Biochemist: The target is arsenate reductase from Alphaproteobacteria: MIFYGLKNCDACKLLLKSQPHFKLIDVSLTPVPDDILMEAIAKFGDTLVNKRSTTWRSLDSKTREKKPEDIIKLHPKVMKRPLIKLETGELTLGFQEKNK

The starting antibody Fv is: VH: EVQLQESGPSLVKPSQTLSLTCSVTGDSITRSSWSWIRKFPGNKLEYMGYIYFYGETYYHPSLKSRISITRDTSKNQHYLQLSSVTTEDTATYYCANRGSAYWGEGTLVTVSA VL: DIVLTQSPATLSVTPGDSVSLSCRASQSVSKVLHWYQQKSHESPRLLIKYASQSASGIPSRFSGSGSGTDFTLSINSVETEDFGMYFCQQLDINPRTFGGGTKLEIK

A model of the two together, with the target as the first chain:
Amino acid sequence: MIFYGLKNCDACKLLLKSQPHFKLIDVSLTPVPDDILMEAIAKFGDTLVNKRSTTWRSLDSKTREKKPEDIIKLHPKVMKRPLIKLETGELTLGFQEKNK
Amino acid sequence: EVQLQESGPSLVKPSQTLSLTCSVTGDSITRSSWSWIRKFPGNKLEYMGYIYFYGETYYHPSLKSRISITRDTSKNQHYLQLSSVTTEDTATYYCANRGSAYWGEGTLVTVSA
Amino acid sequence: DIVLTQSPATLSVTPGDSVSLSCRASQSVSKVLHWYQQKSHESPRLLIKYASQSASGIPSRFSGSGSGTDFTLSINSVETEDFGMYFCQQLDINPRTFGGGTKLEIK
Repeated sequence: MIFYGLKNCDACKLLLKSQPHFKLIDVSLTPVPDDILMEAIAKFGDTLVNKRSTTWRSLDSKTREKKPEDIIKLHPKVMKRPLIKLETGELTLGFQEKNK
Repeated sequence: EVQLQESGPSLVKPSQTLSLTCSVTGDSITRSSWSWIRKFPGNKLEYMGYIYFYGETYYHPSLKSRISITRDTSKNQHYLQLSSVTTEDTATYYCANRGSAYWGEGTLVTVSA
Repeated sequence: DIVLTQSPATLSVTPGDSVSLSCRASQSVSKVLHWYQQKSHESPRLLIKYASQSASGIPSRFSGSGSGTDFTLSINSVETEDFGMYFCQQLDINPRTFGGGTKLEIK
């Protein structure tokens, strides 16, 4: 099983600690492939973009008006993390500890 | 323009291994994930599996014991091997990108004694 | 495996008619569903991606709708070049699966 995220992301670190057999693909080094990105957009819509991120806040208004997939291709760090691909092929978004 | 072309034998004997090549032009195969799909007589389509851009594979569970999808990034090619074929493996075989926007022309493979 | 049931199996129409083709999934696939056209002796051609997005170079008379388990491909004013097989495919959950197809034929 794999997930897309960043090495310094707290939720990604938590996922690796609790599920050490998962493999991290660091999106700052390896972009999400177009087919996986479009799958994620189709499933999660606008919620895939983290509008609370510092990267989002640094973008100008013209960039923010682009389609989510284009924003993420230009600025991978705006994508919510982790984006997890399960063995079933299903994409899920986010990770939290079991309680709460 | 991304283009895909299948090549390989059109006739294979039962119990042998079917081997096909997909040649890709117009982009590097390391930038996408690539798949094999077959169409049986009677218009039934089966998604056989794919190779991810980073080299790992997914296989249809019914084929997992017999299928191998590999690639050669220096030749910009990816490959299908299907072992222990029977007449039920007679189909038109297509390569495609994983998102299925680009398809090869297909190649008919007949499994016959 | 997710089963995609396409209906009708065959649809006989006159050029100029408008038609709708149905694809129903055995469980939700969100919007992760494609539509393909395949004419005799040709490769499948992607028409609609992700339920409703037109693929590159596809005429505007083709449109898609739906989400979850119920999906529709619509052809507004069928042209003679449109006759052939139409397949839906879900890509949400492995193994990826295709529907059994709808044959669009001249009346």

Structural biologist: Every structure and binding effect here is predicted, and none is measured.

Biochemist: Numbering each chain sequentially, the first candidate changes HC phenylalanine 53 to valine. This CDR-H2 ring rests on target Thr30 and Pro33. What's the predicted outcome?

Structural biologist: A reduction, with no reliable placement for the complex. Valine is probably too short to cover that loop.

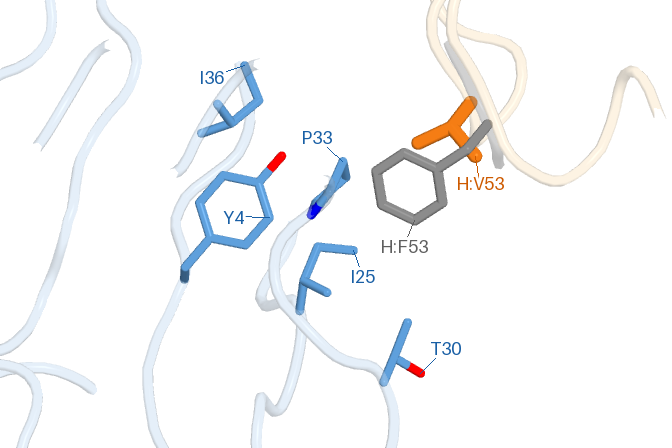
HC phenylalanine 53 to valine near target Thr30 and Pro33, with the old side chain gray, the new one orange and target residues blue. Here and below, any dashes link polar atoms that lie close in one sampled model; the text goes by what most predictions agree on, which may be fewer bonds.

Biochemist: Good or bad for predicted binding: HC phenylalanine 53 to arginine, plus leucine 91 to lysine in CDR-L3 of the LC? That leucine grazes target Glu39.

Structural biologist: Very bad, and the binding geometry becomes uncertain. Charges may suit these hydrophobic positions poorly, though I can't separate the edits.

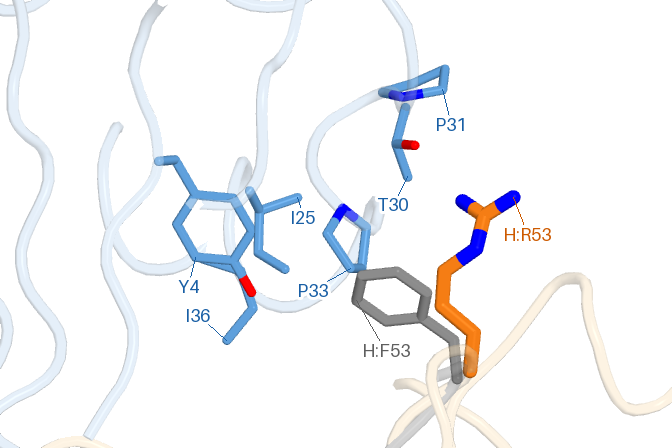
HC phenylalanine 53 to arginine near target Tyr4, Thr30 and Pro33.

Biochemist: Categorise LC valine 32 to leucine with LC aspartate 92 to asparagine. The CDR-L1 valine brushes target Glu39 and Ala42; the CDR-L3 aspartate forms a salt bridge with target Lys43.

Structural biologist: Affinity-enhancing in the prediction, so this becomes the working design. LC Leu32 and Leu91 now both pack against target Glu39, and LC Asn92 hydrogen-bonds to target Lys43. Snugger packing may help, as may removing a negative charge near target Glu90, but neither edit can claim the gain alone.

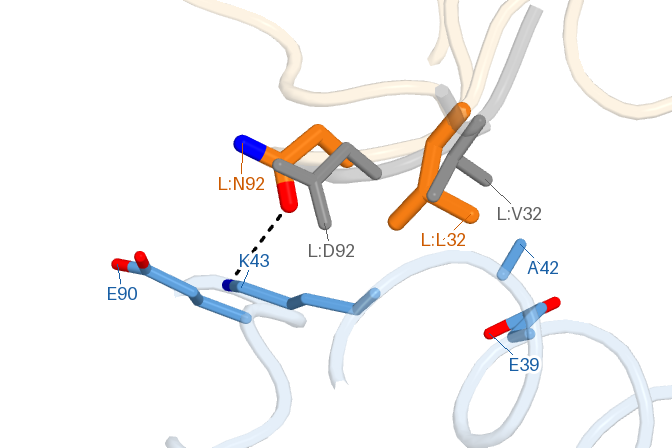
LC valine 32 to leucine and aspartate 92 to asparagine near target Glu39, Ala42, Lys43 and Glu90.

Biochemist: What's the predicted outcome of LC asparagine 94 to aspartate? This CDR-L3 residue touches target Thr88, and their backbones share a hydrogen bond.

Structural biologist: An improvement, which is carried forward. The backbone bond stays, LC Asp94 lies against target Gly89, and LC Ile93 reaches target Glu90. The negative charge may complement nearby target Lys85, although no salt bridge appears.

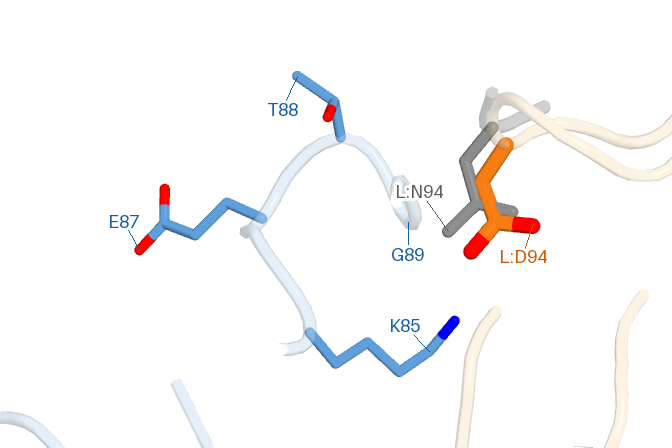
LC asparagine 94 to aspartate near target Lys85, Thr88 and Gly89.

Biochemist: Is LC asparagine 92 to isoleucine good or bad? The asparagine hydrogen-bonds to target Lys43.

Structural biologist: Very bad for predicted binding, with no dependable pose. Isoleucine's side chain cannot accept that hydrogen bond, which likely matters.

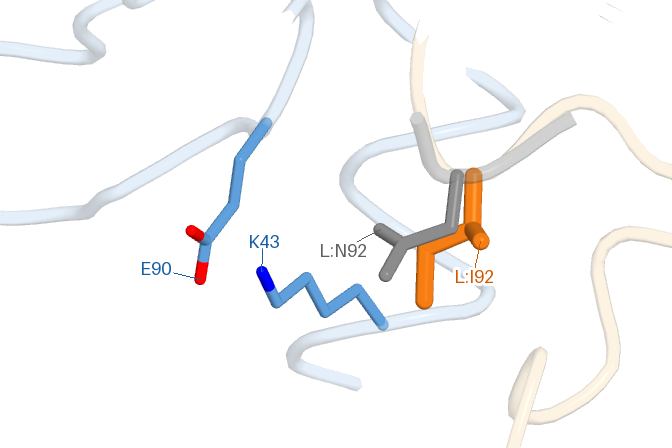
LC asparagine 92 to isoleucine near target Lys43 and Glu90.

Biochemist: How would you categorise LC tyrosine 50 to glycine with LC arginine 96 to isoleucine? The CDR-L2 tyrosine covers target Met38, Glu39 and Ala42; the CDR-L3 arginine forms a salt bridge with that glutamate.

Structural biologist: Strongly affinity-reducing, by prediction, and the pose is unresolved. A broad ring and a complementary charge leave the same helix together, so either loss could be responsible.

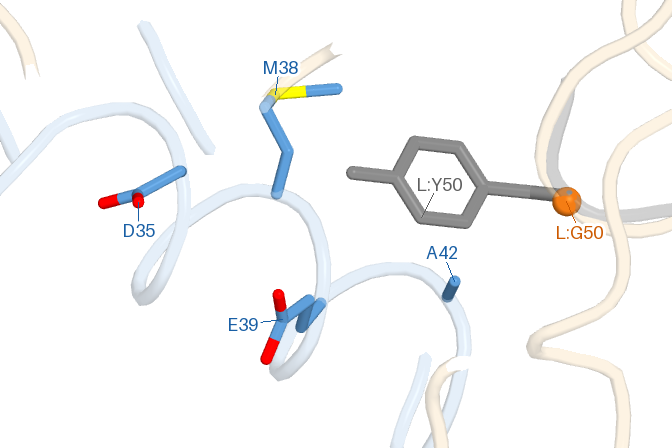
LC tyrosine 50 to glycine, laid onto the working design's pose, near target Met38, Glu39 and Ala42.

Biochemist: What comes of HC tyrosine 50 to asparagine plus LC aspartate 94 to arginine? This CDR-H2 tyrosine skims target Lys85; the aspartate bonds to target Thr88 through its backbone and touches Gly89.

Structural biologist: A reduction in predicted binding. LC Arg94 keeps the backbone bond and contacts target Thr88 and Gly89, but HC Asn50 finds no steady partner and HC Tyr52 loses target Lys85. Arginine may repel that lysine, though this pair alone can't show it.

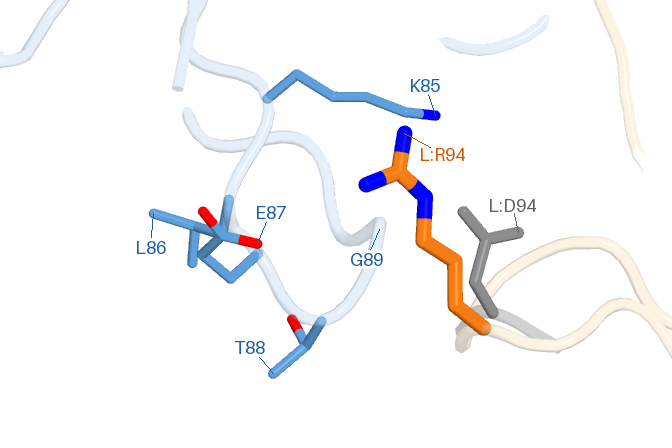
LC aspartate 94 to arginine near target Lys85, Thr88 and Gly89.

Biochemist: Good or bad: HC tyrosine 54 to lysine with LC leucine 32 to aspartate? The CDR-H2 tyrosine leans on target Ile2, the leucine on target Glu39.

Structural biologist: Very bad, the model predicts, and it cannot place the antibody convincingly. Lysine replaces a ring beside a hydrophobic residue, and aspartate would face a like charge. Either could hurt.

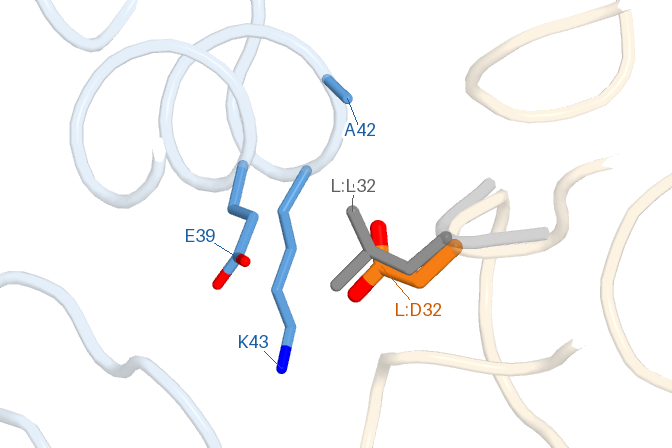
LC leucine 32 to aspartate, laid onto the working design's pose, near target Glu39, Ala42 and Lys43.

Biochemist: Categorise LC lysine 31 to methionine, in CDR-L1. The lysine only just reaches target Ala42.

Structural biologist: Affinity-reducing, as modelled. Methionine makes the same faint contact, and LC Asp94 adds packing against target Thr88. The contacts don't explain the decline.

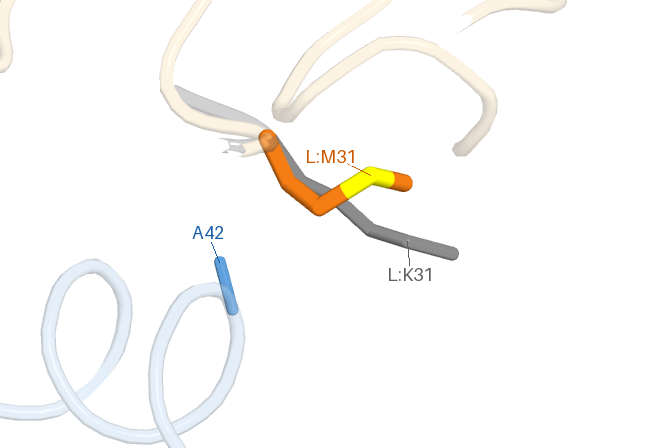
LC lysine 31 to methionine near target Ala42.

Biochemist: What's the predicted outcome of LC leucine 91 to proline? The leucine sits against target Glu39.

Structural biologist: A large reduction, with no trustworthy pose. Proline is shorter and constrains the backbone, so it may both lose that packing and distort CDR-L3.

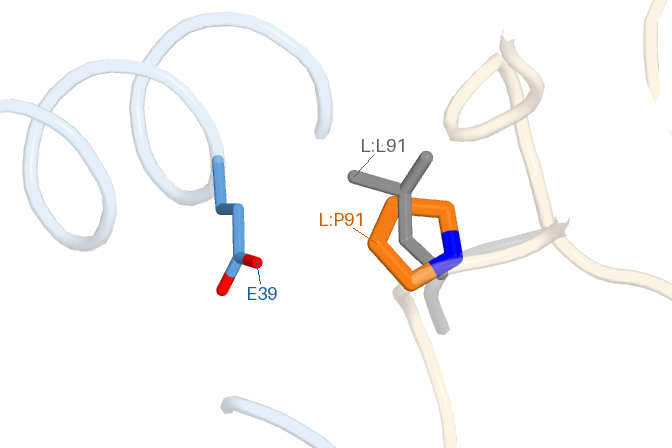
LC leucine 91 to proline near target Glu39.

Biochemist: Good or bad: HC phenylalanine 53 to leucine with HC arginine 98 to glutamate? The ring contacts target Pro33. The CDR-H3 arginine forms salt bridges with target Asp35 and Glu39, though it also lies near Lys85.

Structural biologist: Bad for predicted binding. HC Leu53 keeps target Pro33, but HC Glu98 has no stable contact. HC Ser33 gains a hydrogen bond to target Asp35, HC Tyr54 shifts from target Ile2 to Thr30, and LC Ile93 loses target Glu90. I suspect the lost salt bridges, without being able to clear the leucine.

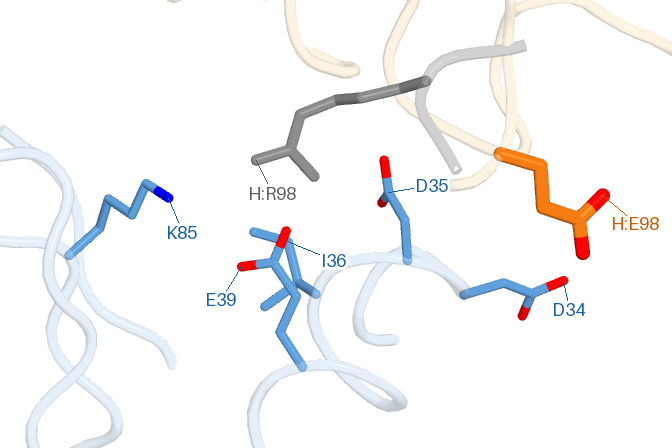
HC arginine 98 to glutamate near target Asp35, Glu39 and Lys85.

Biochemist: Which category fits HC tyrosine 50 to asparagine by itself? Again, the tyrosine skims target Lys85.

Structural biologist: Affinity-enhancing in the prediction, and it joins the working design. HC Asn50 has no steady target contact, but HC Tyr54 gains target Ile25 and LC Asp94 gains target Thr88. Perhaps the smaller residue lets its neighbours settle. This also points to LC Arg94 as the liability in the earlier pair.

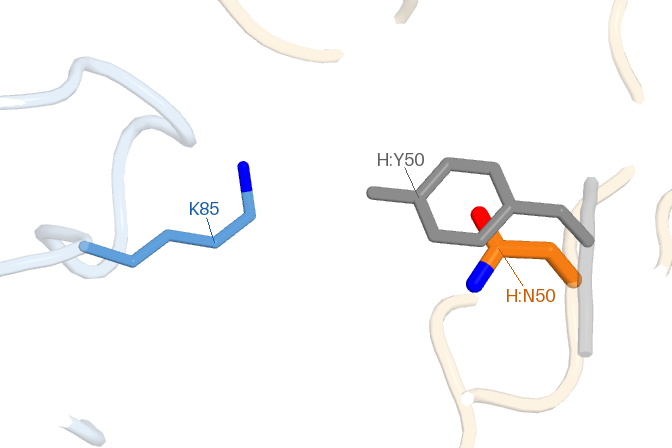
HC tyrosine 50 to asparagine near target Lys85.

Biochemist: What's the outcome of HC arginine 98 to histidine, at the position bridging target Asp35 and Glu39?

Structural biologist: A large predicted reduction. Histidine merely grazes target Asp35. Shorter and mostly neutral, it probably cannot stand in for arginine at this acidic patch. Why the drop exceeds that of the glutamate candidate is unclear.

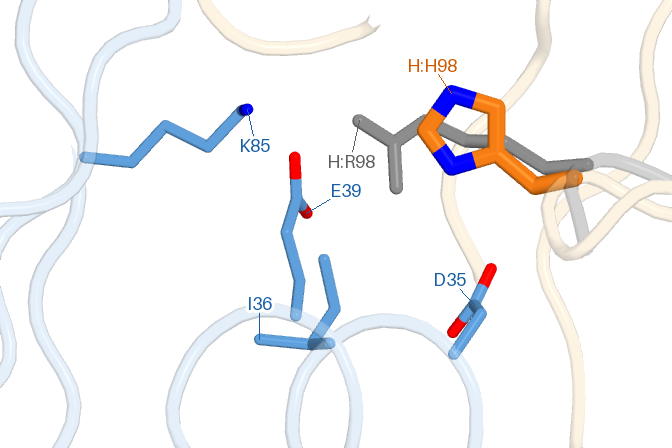
HC arginine 98 to histidine near target Asp35 and Glu39.

Biochemist: Good or bad: HC glycine 99 to serine with LC isoleucine 93 to lysine? The CDR-H3 glycine lightly touches target Asp35, and the CDR-L3 isoleucine now just brushes target Thr88.

Structural biologist: Neither, by prediction, so the working design stands. Serine's contact stays faint, LC Lys93 forms a salt bridge with target Glu90, and LC Leu32 reaches target Lys43. The new bridge may barely repay the cost of shedding water, or serine may offset it.

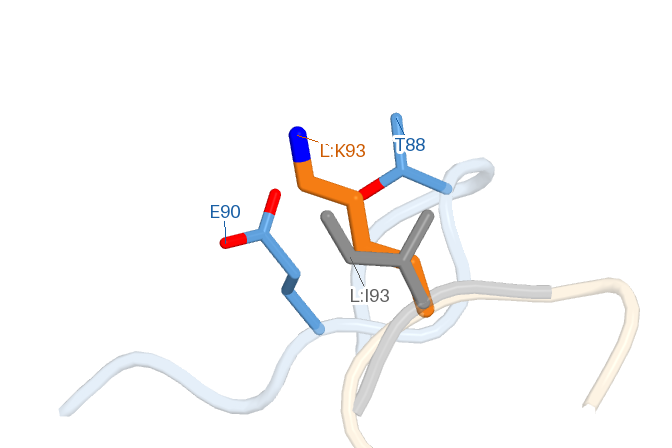
LC isoleucine 93 to lysine near target Thr88 and Glu90.

Biochemist: Categorise LC asparagine 92 to glycine. The asparagine still hydrogen-bonds to target Lys43.

Structural biologist: Strongly affinity-reducing, as computed. Glycine loses that bond and only skims target Gly89 and Glu90. With isoleucine also faring poorly, this suggests the position needs a polar partner for the lysine.

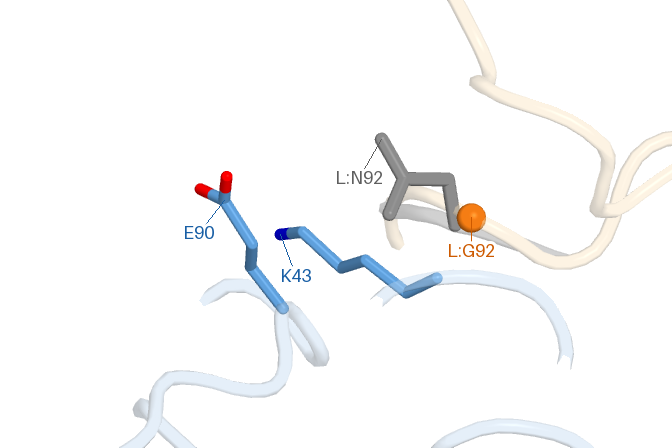
LC asparagine 92 to glycine near target Lys43 and Glu90.

Biochemist: Which design is best overall?

Structural biologist: The one carrying HC Asn50 with LC Leu32, Asn92 and Asp94. Its predicted binding is far better than the start's, and its modelled interface is confident.

Its sequence is: VH: EVQLQESGPSLVKPSQTLSLTCSVTGDSITRSSWSWIRKFPGNKLEYMGNIYFYGETYYHPSLKSRISITRDTSKNQHYLQLSSVTTEDTATYYCANRGSAYWGEGTLVTVSA VL: DIVLTQSPATLSVTPGDSVSLSCRASQSVSKLLHWYQQKSHESPRLLIKYASQSASGIPSRFSGSGSGTDFTLSINSVETEDFGMYFCQQLNIDPRTFGGGTKLEIK

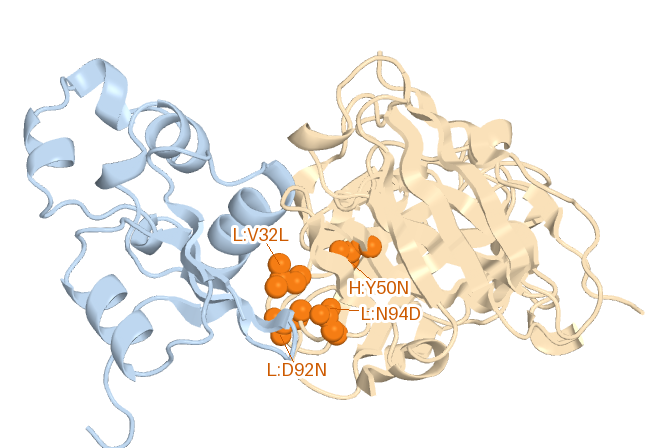
The final complex, with the target pale blue, the binder pale orange and side chains that differ from the start as orange spheres.

Biochemist: So what does this target want from a binder?

Structural biologist: The predictions favor positive charge and close packing along the target helix from Asp35 to Lys43. HC Arg98 pairs with target Asp35 and Glu39, and LC Arg96 also meets Glu39. LC Leu32, Leu91 and Tyr50 pack around that glutamate, while LC Asn92 offers target Lys43 a hydrogen-bond acceptor.

Beyond the helix, they favor rings at HC 53, over target Tyr4, Thr30 and Pro33, and at HC 54, over target Ile2 and Ile25. HC Tyr52 rests on target Lys85, and HC Glu56 pairs with target Lys23. Asparagine is preferred to tyrosine at HC 50, and aspartate suits LC 94, whose backbone bonds to target Thr88. Support for HC Tyr54, LC Tyr50 and LC Arg96 is less direct, since they change only in paired edits.

The predictions argue against losing the charge at HC 98, shrinking HC 53 to valine, or removing the polar side chain at LC 92. They also disfavor proline at LC 91, methionine at LC 31 and, probably, arginine at LC 94.